The target is a DUF3617 domain-containing protein from Vibrionaceae: MKRKLLGLLMFSFPCLALSSGGYEVSVMVKDAEKELIFPSLEMPFFGQTVISHAGDCAYSGKLTQESETTIRLEGKMSCHYKEGDSFMDMPALSLDGSGQVASIELGDGDAHMWKYNVEVKPIN

The starting binder is a nanobody of 124 residues: QVQLVESGGGLVQPGGSLRLSCAASGFTFSNYIMNWVRQPPGKGLEWVSGINYNGRVSVYADSVEGRFTIIRDNDKKMVYLQMTSLKTEDTAVYYCAKDPSELSNRFSPDFDHEGQGTQVTVSS

Predicted starting complex, target first:
Amino acid sequence: MKRKLLGLLMFSFPCLALSSGGYEVSVMVKDAEKELIFPSLEMPFFGQTVISHAGDCAYSGKLTQESETTIRLEGKMSCHYKEGDSFMDMPALSLDGSGQVASIELGDGDAHMWKYNVEVKPIN
Amino acid sequence: QVQLVESGGGLVQPGGSLRLSCAASGFTFSNYIMNWVRQPPGKGLEWVSGINYNGRVSVYADSVEGRFTIIRDNDKKMVYLQMTSLKTEDTAVYYCAKDPSELSNRFSPDFDHEGQGTQVTVSS
Repeated sequence: MKRKLLGLLMFSFPCLALSSGGYEVSVMVKDAEKELIFPSLEMPFFGQTVISHAGDCAYSGKLTQESETTIRLEGKMSCHYKEGDSFMDMPALSLDGSGQVASIELGDGDAHMWKYNVEVKPIN
Repeated sequence: QVQLVESGGGLVQPGGSLRLSCAASGFTFSNYIMNWVRQPPGKGLEWVSGINYNGRVSVYADSVEGRFTIIRDNDKKMVYLQMTSLKTEDTAVYYCAKDPSELSNRFSPDFDHEGQGTQVTVSS
């Protein structure tokens, strides 16, 4: 006589997981009067550096898994002008895996405004 | 009346950890970006980290990235700064600050602190 074990098989419902197809990252940087819109970065794998170019500048993005439900975006920008080179580490972002938009503005008053806009979307 | 009360500072050795707390009252806490800013000895205010109204986006200055974590609890009207791997350069008075914008992902440099702050001293 076989005993049926009703209700002992507990399926763990997974928490909302990070995207298995990776993420698309859209970046805009404004420094004073210069606005740079970088072509979207497709980031299929965590830990990989992906580079996008706008004008004389390159944006280098890297996504890492921070937890089972959060990701971290680290960005660096380099510009190669005739007058010389410029390098900047962007503020790091910690995001959940559902897709987020953030805007970071820094500066002293209205005369010089630095702006970093990021949209991070899962690729399905 | 907006009130922000910081606590949890202290003296710690390099490489140590601290958790700062900020108790908020007098506004609809869950509608606003909250920030941590700090004032090192003899210097002006420096933005450290911000978290959006629902806690799904966190932003970090390059100098604290990977070492500090901002957390909010909207039910308790609390924001925290978990600090690890502390350096002597982290010595400062730390303040929490409310952003003026409701329901926003735009992290602005226009922050006013309203509390007395909490002193963090990292010394060997």

The site lies mostly on target strands. Binder residues 56 to 60, running out of CDR2, form backbone hydrogen bonds with target A92, S94 and D96, while CDR3 pairs with target S103 and E105. Nearby, the target offers hydrophobic L93, L95 and I104. Numbering is sequential along each chain and follows no antibody scheme.

All structures and outcomes here are computed, not measured. Each candidate is compared with the baseline, the best design so far.

## R106N

Does R106N, in CDR3, improve binding to the target? Yes, predicted binding improves greatly. The arginine forms a salt bridge with target E105, whereas asparagine hydrogen-bonds to both S103 and E105. Binder W47 also gains contact with target P91. A short polar side chain seems to suit this strand better than a long charged one. R106N enters the baseline.

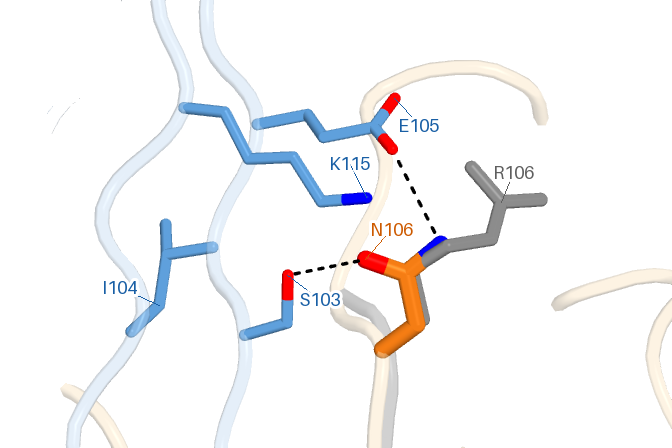
R106N, with the old side chain in gray, the new one in orange, and target S103, I104, E105 and K115 in blue. Throughout, dashed lines are the polar contacts of just the one model drawn; only those that persist from model to model count as bonds in the text.

## N105P

True or false: N105P makes this a weaker binder? True, it is predicted to be far weaker. Binder N105 hydrogen-bonds to the backbone of target V101 and pairs its own backbone with S103. The candidate cannot be placed reliably on the target. Proline lacks a backbone NH and restricts the loop's shape, either of which could spoil the pairing.

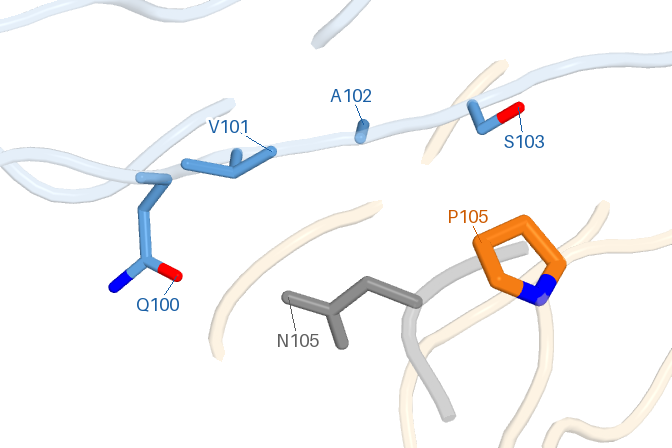
N105P laid onto the earlier design's pose, near target V101, A102 and S103.

## R56I

Is the binder improved by R56I, in CDR2? It appears not; predicted binding worsens sharply. Isoleucine keeps the backbone hydrogen bond to target D96 but loses arginine's salt bridge and side-chain contact there, resting against Q100 instead. Binder V57 also loses touch with target L95. A branched hydrocarbon is probably a poor partner for the aspartate.

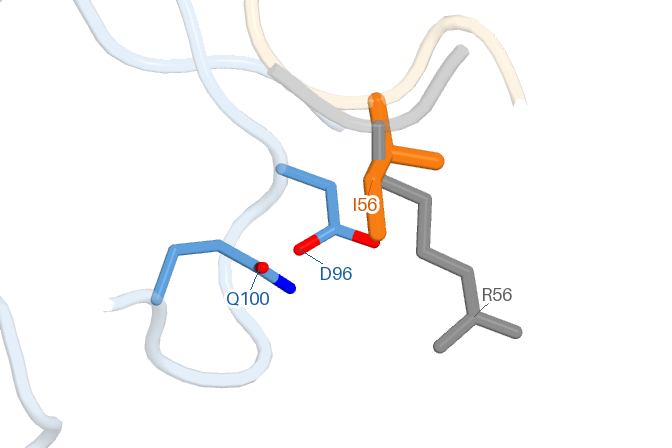
R56I beside target D96 and Q100.

## P109L

Following P109L, how does the binder compare with the baseline? It is predicted to bind better. The CDR3 proline lies against target E105, while leucine only grazes I104, E105 and L106, and binder N106 loses some contact with target S103. These contacts do not explain the gain, though removing proline may let the loop settle more comfortably. P109L is carried forward.

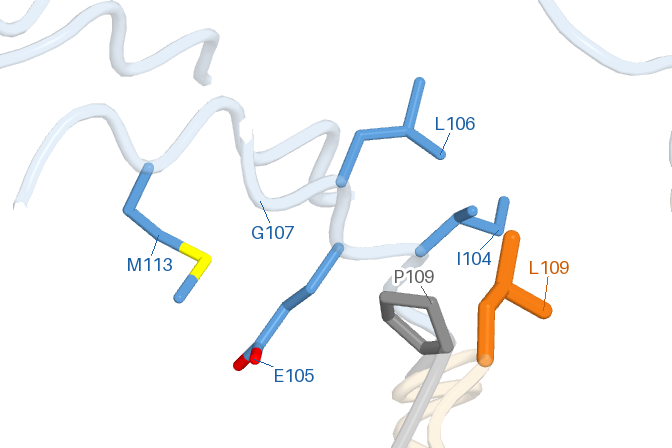
P109L with target I104, E105, L106, G107 and M113.

## S58L

Is S58L worth making? Probably not; binding is predicted to fall. Both residues make the same backbone hydrogen bond with target S94, so the contacts leave the loss unexplained. Leucine may simply add hydrophobic bulk to this paired strand without finding a partner. The binder keeps S58.

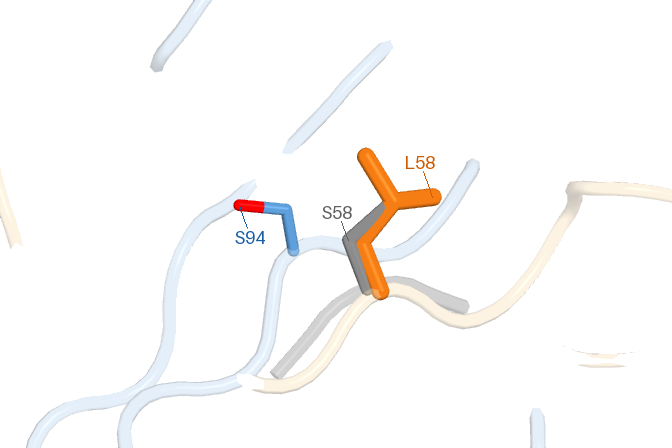
S58L opposite target S94.

## R56K

Does R56K favor or disfavor binding? It does neither, in the prediction. Lysine keeps the backbone hydrogen bond and side-chain contact with target D96 and reaches Q100, but the salt bridge goes. Binder W47 shifts from target P91 to I104, while binder V59 and D62 lose contact with target I104 and D89, respectively.

Since lysine is tolerated where isoleucine is costly, a long, positive side chain may matter more than the salt bridge itself. The baseline retains R56.

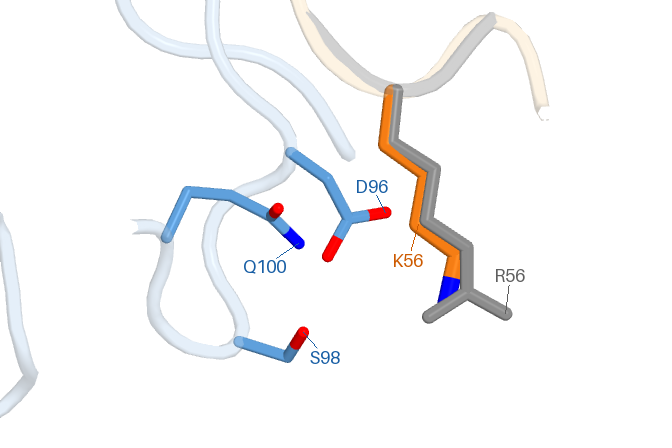
R56K near target D96, S98 and Q100.

## F107M

Does F107M, in CDR3, improve binding? No, it makes predicted binding much worse. Binder F107 rests on target I104 while its backbone hydrogen-bonds to S103 and E105. With methionine, no dependable arrangement of the complex emerges. Hydrophobicity alone seems insufficient, perhaps because a flexible chain cannot brace this segment as a flat ring does.

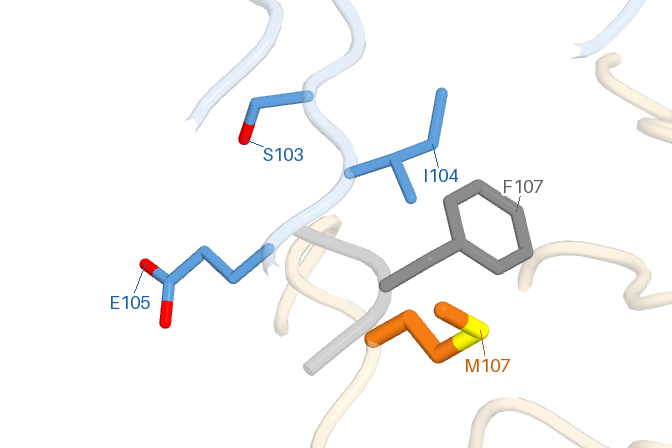
F107M overlaid on the earlier design's pose, with target S103, I104 and E105.

## V59M

True or false: V59M weakens binding? False, the candidate is predicted to bind more strongly. Valine touches target L93 and I104; methionine keeps both and extends to A102 and S103. Binder W47 gains contact with target I104, and binder N105 with target A102. The longer side chain appears to fill the space between the two paired segments more completely. V59M joins R106N/P109L in the baseline.

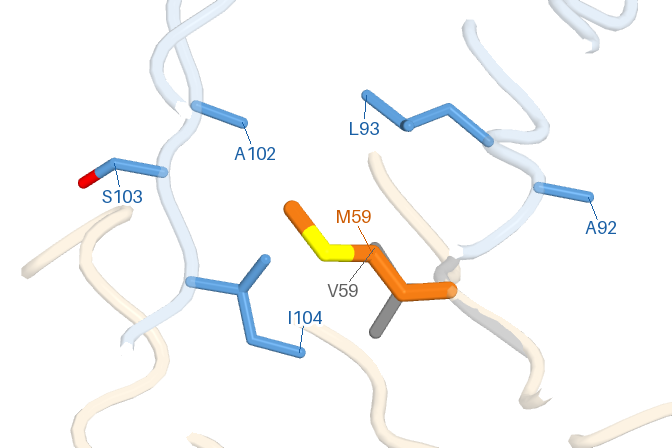
V59M among target A92, L93, A102, S103 and I104.

## N106H

Is the binder improved by N106H? It appears not; predicted binding hardly changes. Histidine preserves asparagine's hydrogen bonds to target S103 and E105, still leans on E105, and adds contact with K115. The shared hydrogen bonds seem to be what counts, with the extra reach bringing no evident benefit. The binder keeps N106.

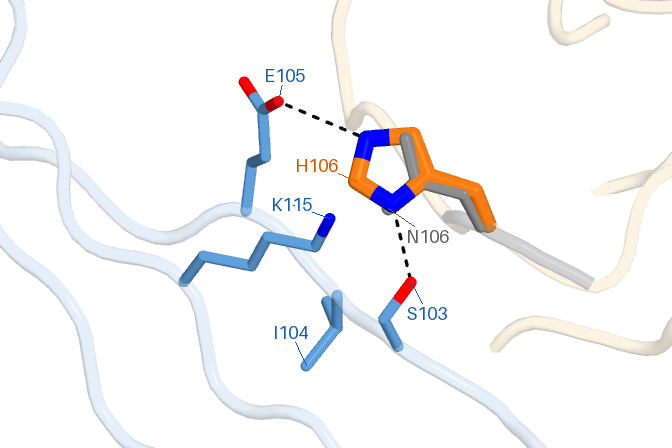
N106H beside target S103, I104, E105 and K115.

## F107V

Following F107V, how does the candidate compare with the baseline? It is predicted to bind far worse. Its position on the target becomes uncertain, so no new contacts can be trusted. Valine is probably too short to replace the ring against target I104, even though it is hydrophobic and generally comfortable in strands.

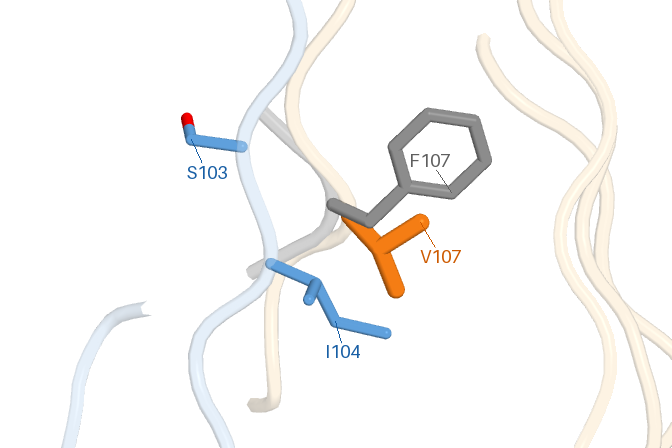
F107V laid onto the earlier design's pose, by target S103 and I104.

## F107Y

What about F107Y: is it worth it? Probably not; a steep fall in binding is predicted. Tyrosine keeps the aromatic ring and adds only a hydroxyl, yet the candidate finds no convincing placement. The space around the ring, next to target I104, may have no room for that polar group or no partner for it.

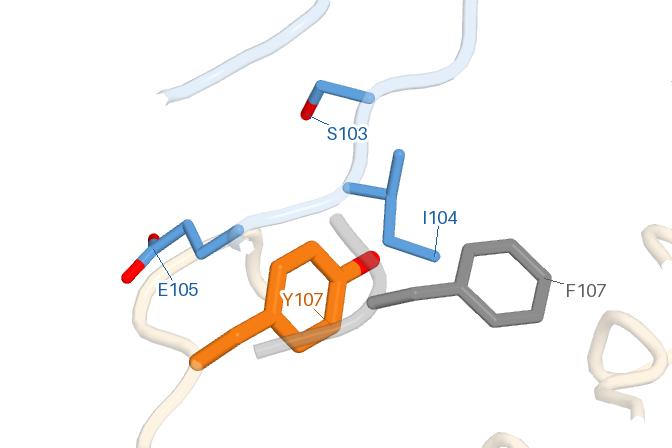
F107Y superimposed on the earlier design's pose, with target S103, I104 and E105.

## S108K

Would you say S108K favors or disfavors binding? It is expected to do neither. The CDR3 serine only brushes target E105. Lysine makes fuller contact with that glutamate but forms no salt bridge, so placing opposite charges side by side need not bring a gain. The baseline keeps S108.

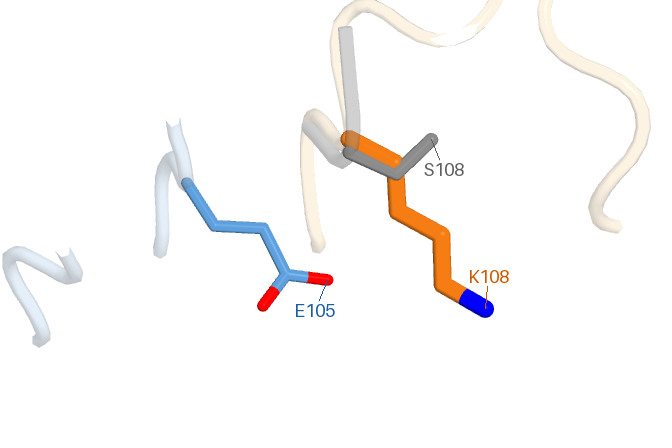
S108K next to target E105.

## F107N

Does F107N improve binding? No, modelled binding is far worse. The binder sits differently on the target, and the asparagine makes no lasting contact with it. Phenylalanine's contact with target I104 is gone, along with its backbone bonds to S103 and E105. This suggests that the backbone pairing depends on the side chain holding it in place.

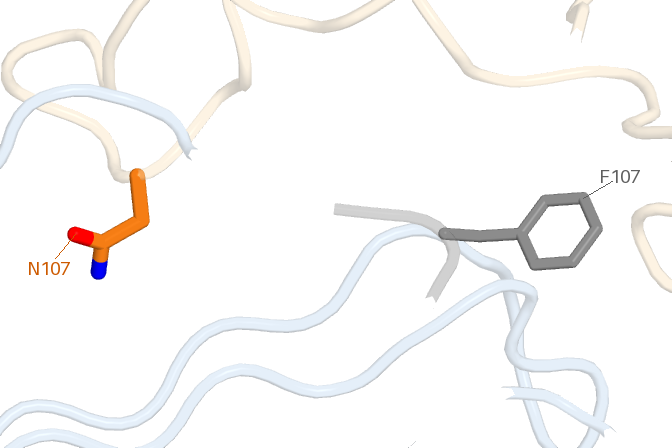
F107N, with the old binder laid onto the new pose and no target residue close enough to draw.

## N105S

True or false: N105S makes the binder weaker? True, and the predicted loss is large. Serine retains the contact with target A102 and the backbone bond with S103, but loses the hydrogen bond to the backbone of V101. Binder E65 gains closer contact with target R72, without making up the difference. Serine is likely too short to supply the bond that asparagine makes.

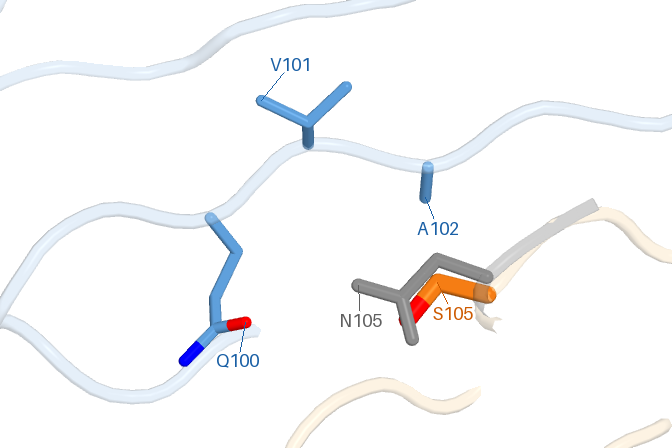
N105S near target Q100, V101 and A102.

## L109Y

Is the binder improved by L109Y? It appears not; computed binding drops a long way. In the current baseline, binder L109 nestles against target I104 and L106, a hydrophobic pair well matched to leucine. With tyrosine, the complex cannot be modelled with confidence. Its larger, rigid ring and polar tip may not fit there.

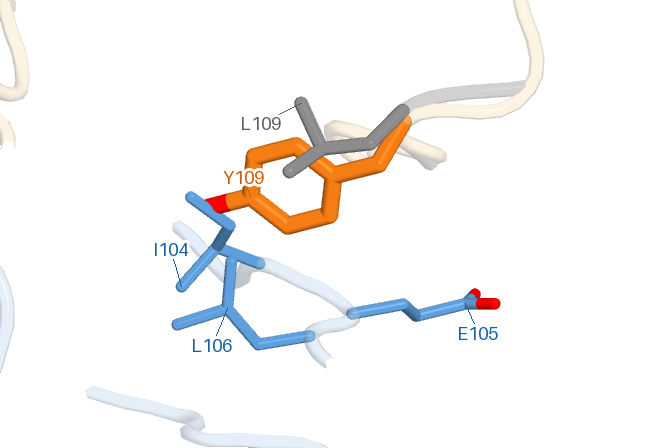
L109Y overlaid on the earlier design's pose, beside target I104, E105 and L106.

## N52L

After N52L, in CDR2, how does the binder compare with the baseline? It is predicted to bind much worse. Binder N52 has no consistent contact with the target, yet the leucine candidate lacks a reliable binding position. Interface contacts cannot explain this. Asparagine often supports turns through internal hydrogen bonds, and it may help shape CDR2 here.

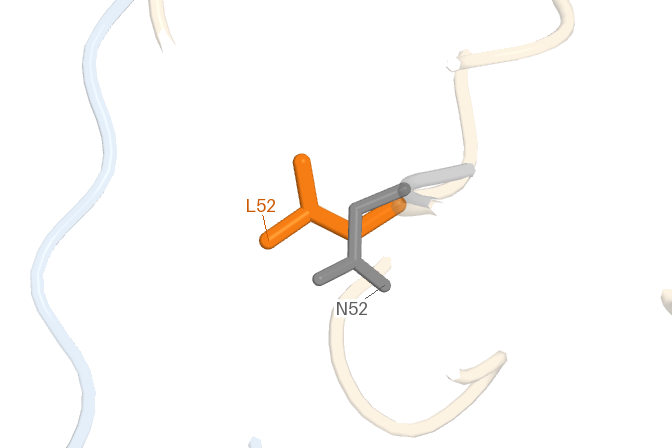
N52L laid onto the earlier design's pose, with no target residue near enough to show.

## N105W

Is N105W worth a place in the design? Probably not; binding is predicted to fall heavily. Asparagine fits closely along target V101, A102 and S103, whereas tryptophan yields no trustworthy complex. Its bulky ring probably cannot reproduce the bond to the V101 backbone, a shortcoming it would share with serine and proline.

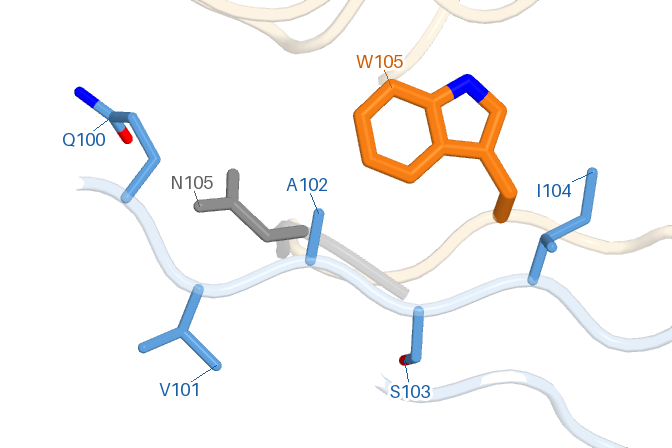
N105W superimposed on the earlier design's pose, along target Q100 to I104.

## F107Q

Does F107Q favor or disfavor binding? It strongly disfavors predicted binding. As with asparagine at this position, the binder adopts another arrangement, in which the new residue has no stable hold on the target. Lengthening the amide side chain evidently does not replace a nonpolar ring against target I104. The binder keeps F107.

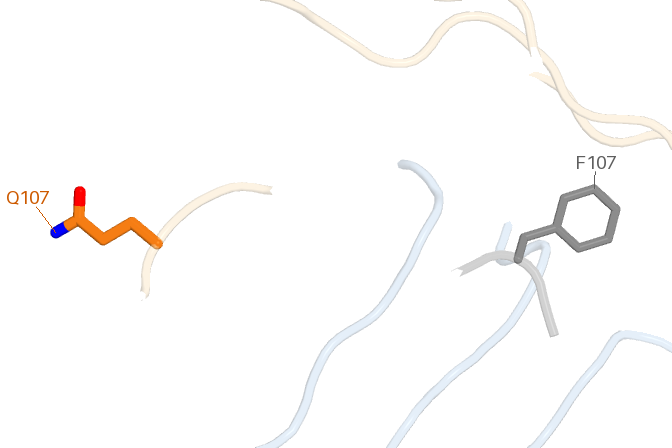
F107Q, with the old binder overlaid on the new pose and no target residue within drawing range.

## What the target wants

The best design of the series is R106N/P109L/V59M, with a confidently modelled interface and predicted binding far better than at the start.

Its sequence is: QVQLVESGGGLVQPGGSLRLSCAASGFTFSNYIMNWVRQPPGKGLEWVSGINYNGRVSMYADSVEGRFTIIRDNDKKMVYLQMTSLKTEDTAVYYCAKDPSELSNNFSLDFDHEGQGTQVTVSS

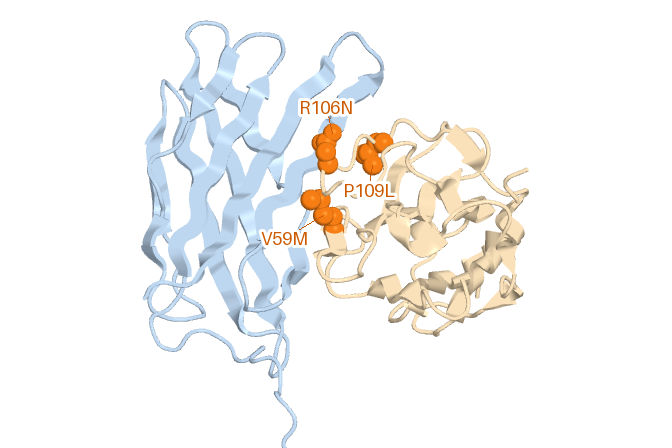
The whole final complex, with the target in pale blue, the binder in pale orange, and the side chains changed by R106N/P109L/V59M as orange spheres.

The predictions favor a binder that pairs its backbone with two target stretches, A92 to D96 and S103 to E105, and gathers nonpolar side chains around target I104. On the binder, that means phenylalanine at 107, methionine at 59 and leucine at 109, supported by framework W47.

The binder's polar positions each have their own preference. Position 105 needs asparagine's reach to the backbone of target V101. Position 106 takes asparagine or histidine, both of which hydrogen-bond to target S103 and E105. Position 56 takes arginine or lysine beside target D96, while 108 accepts serine or lysine about equally.

The predictions argue against replacing binder F107, even with tyrosine or methionine, and against proline, serine or tryptophan at 105. They also disfavor isoleucine at 56, leucine at 58, tyrosine at 109 and leucine at 52, a position that matters even without a steady contact of its own.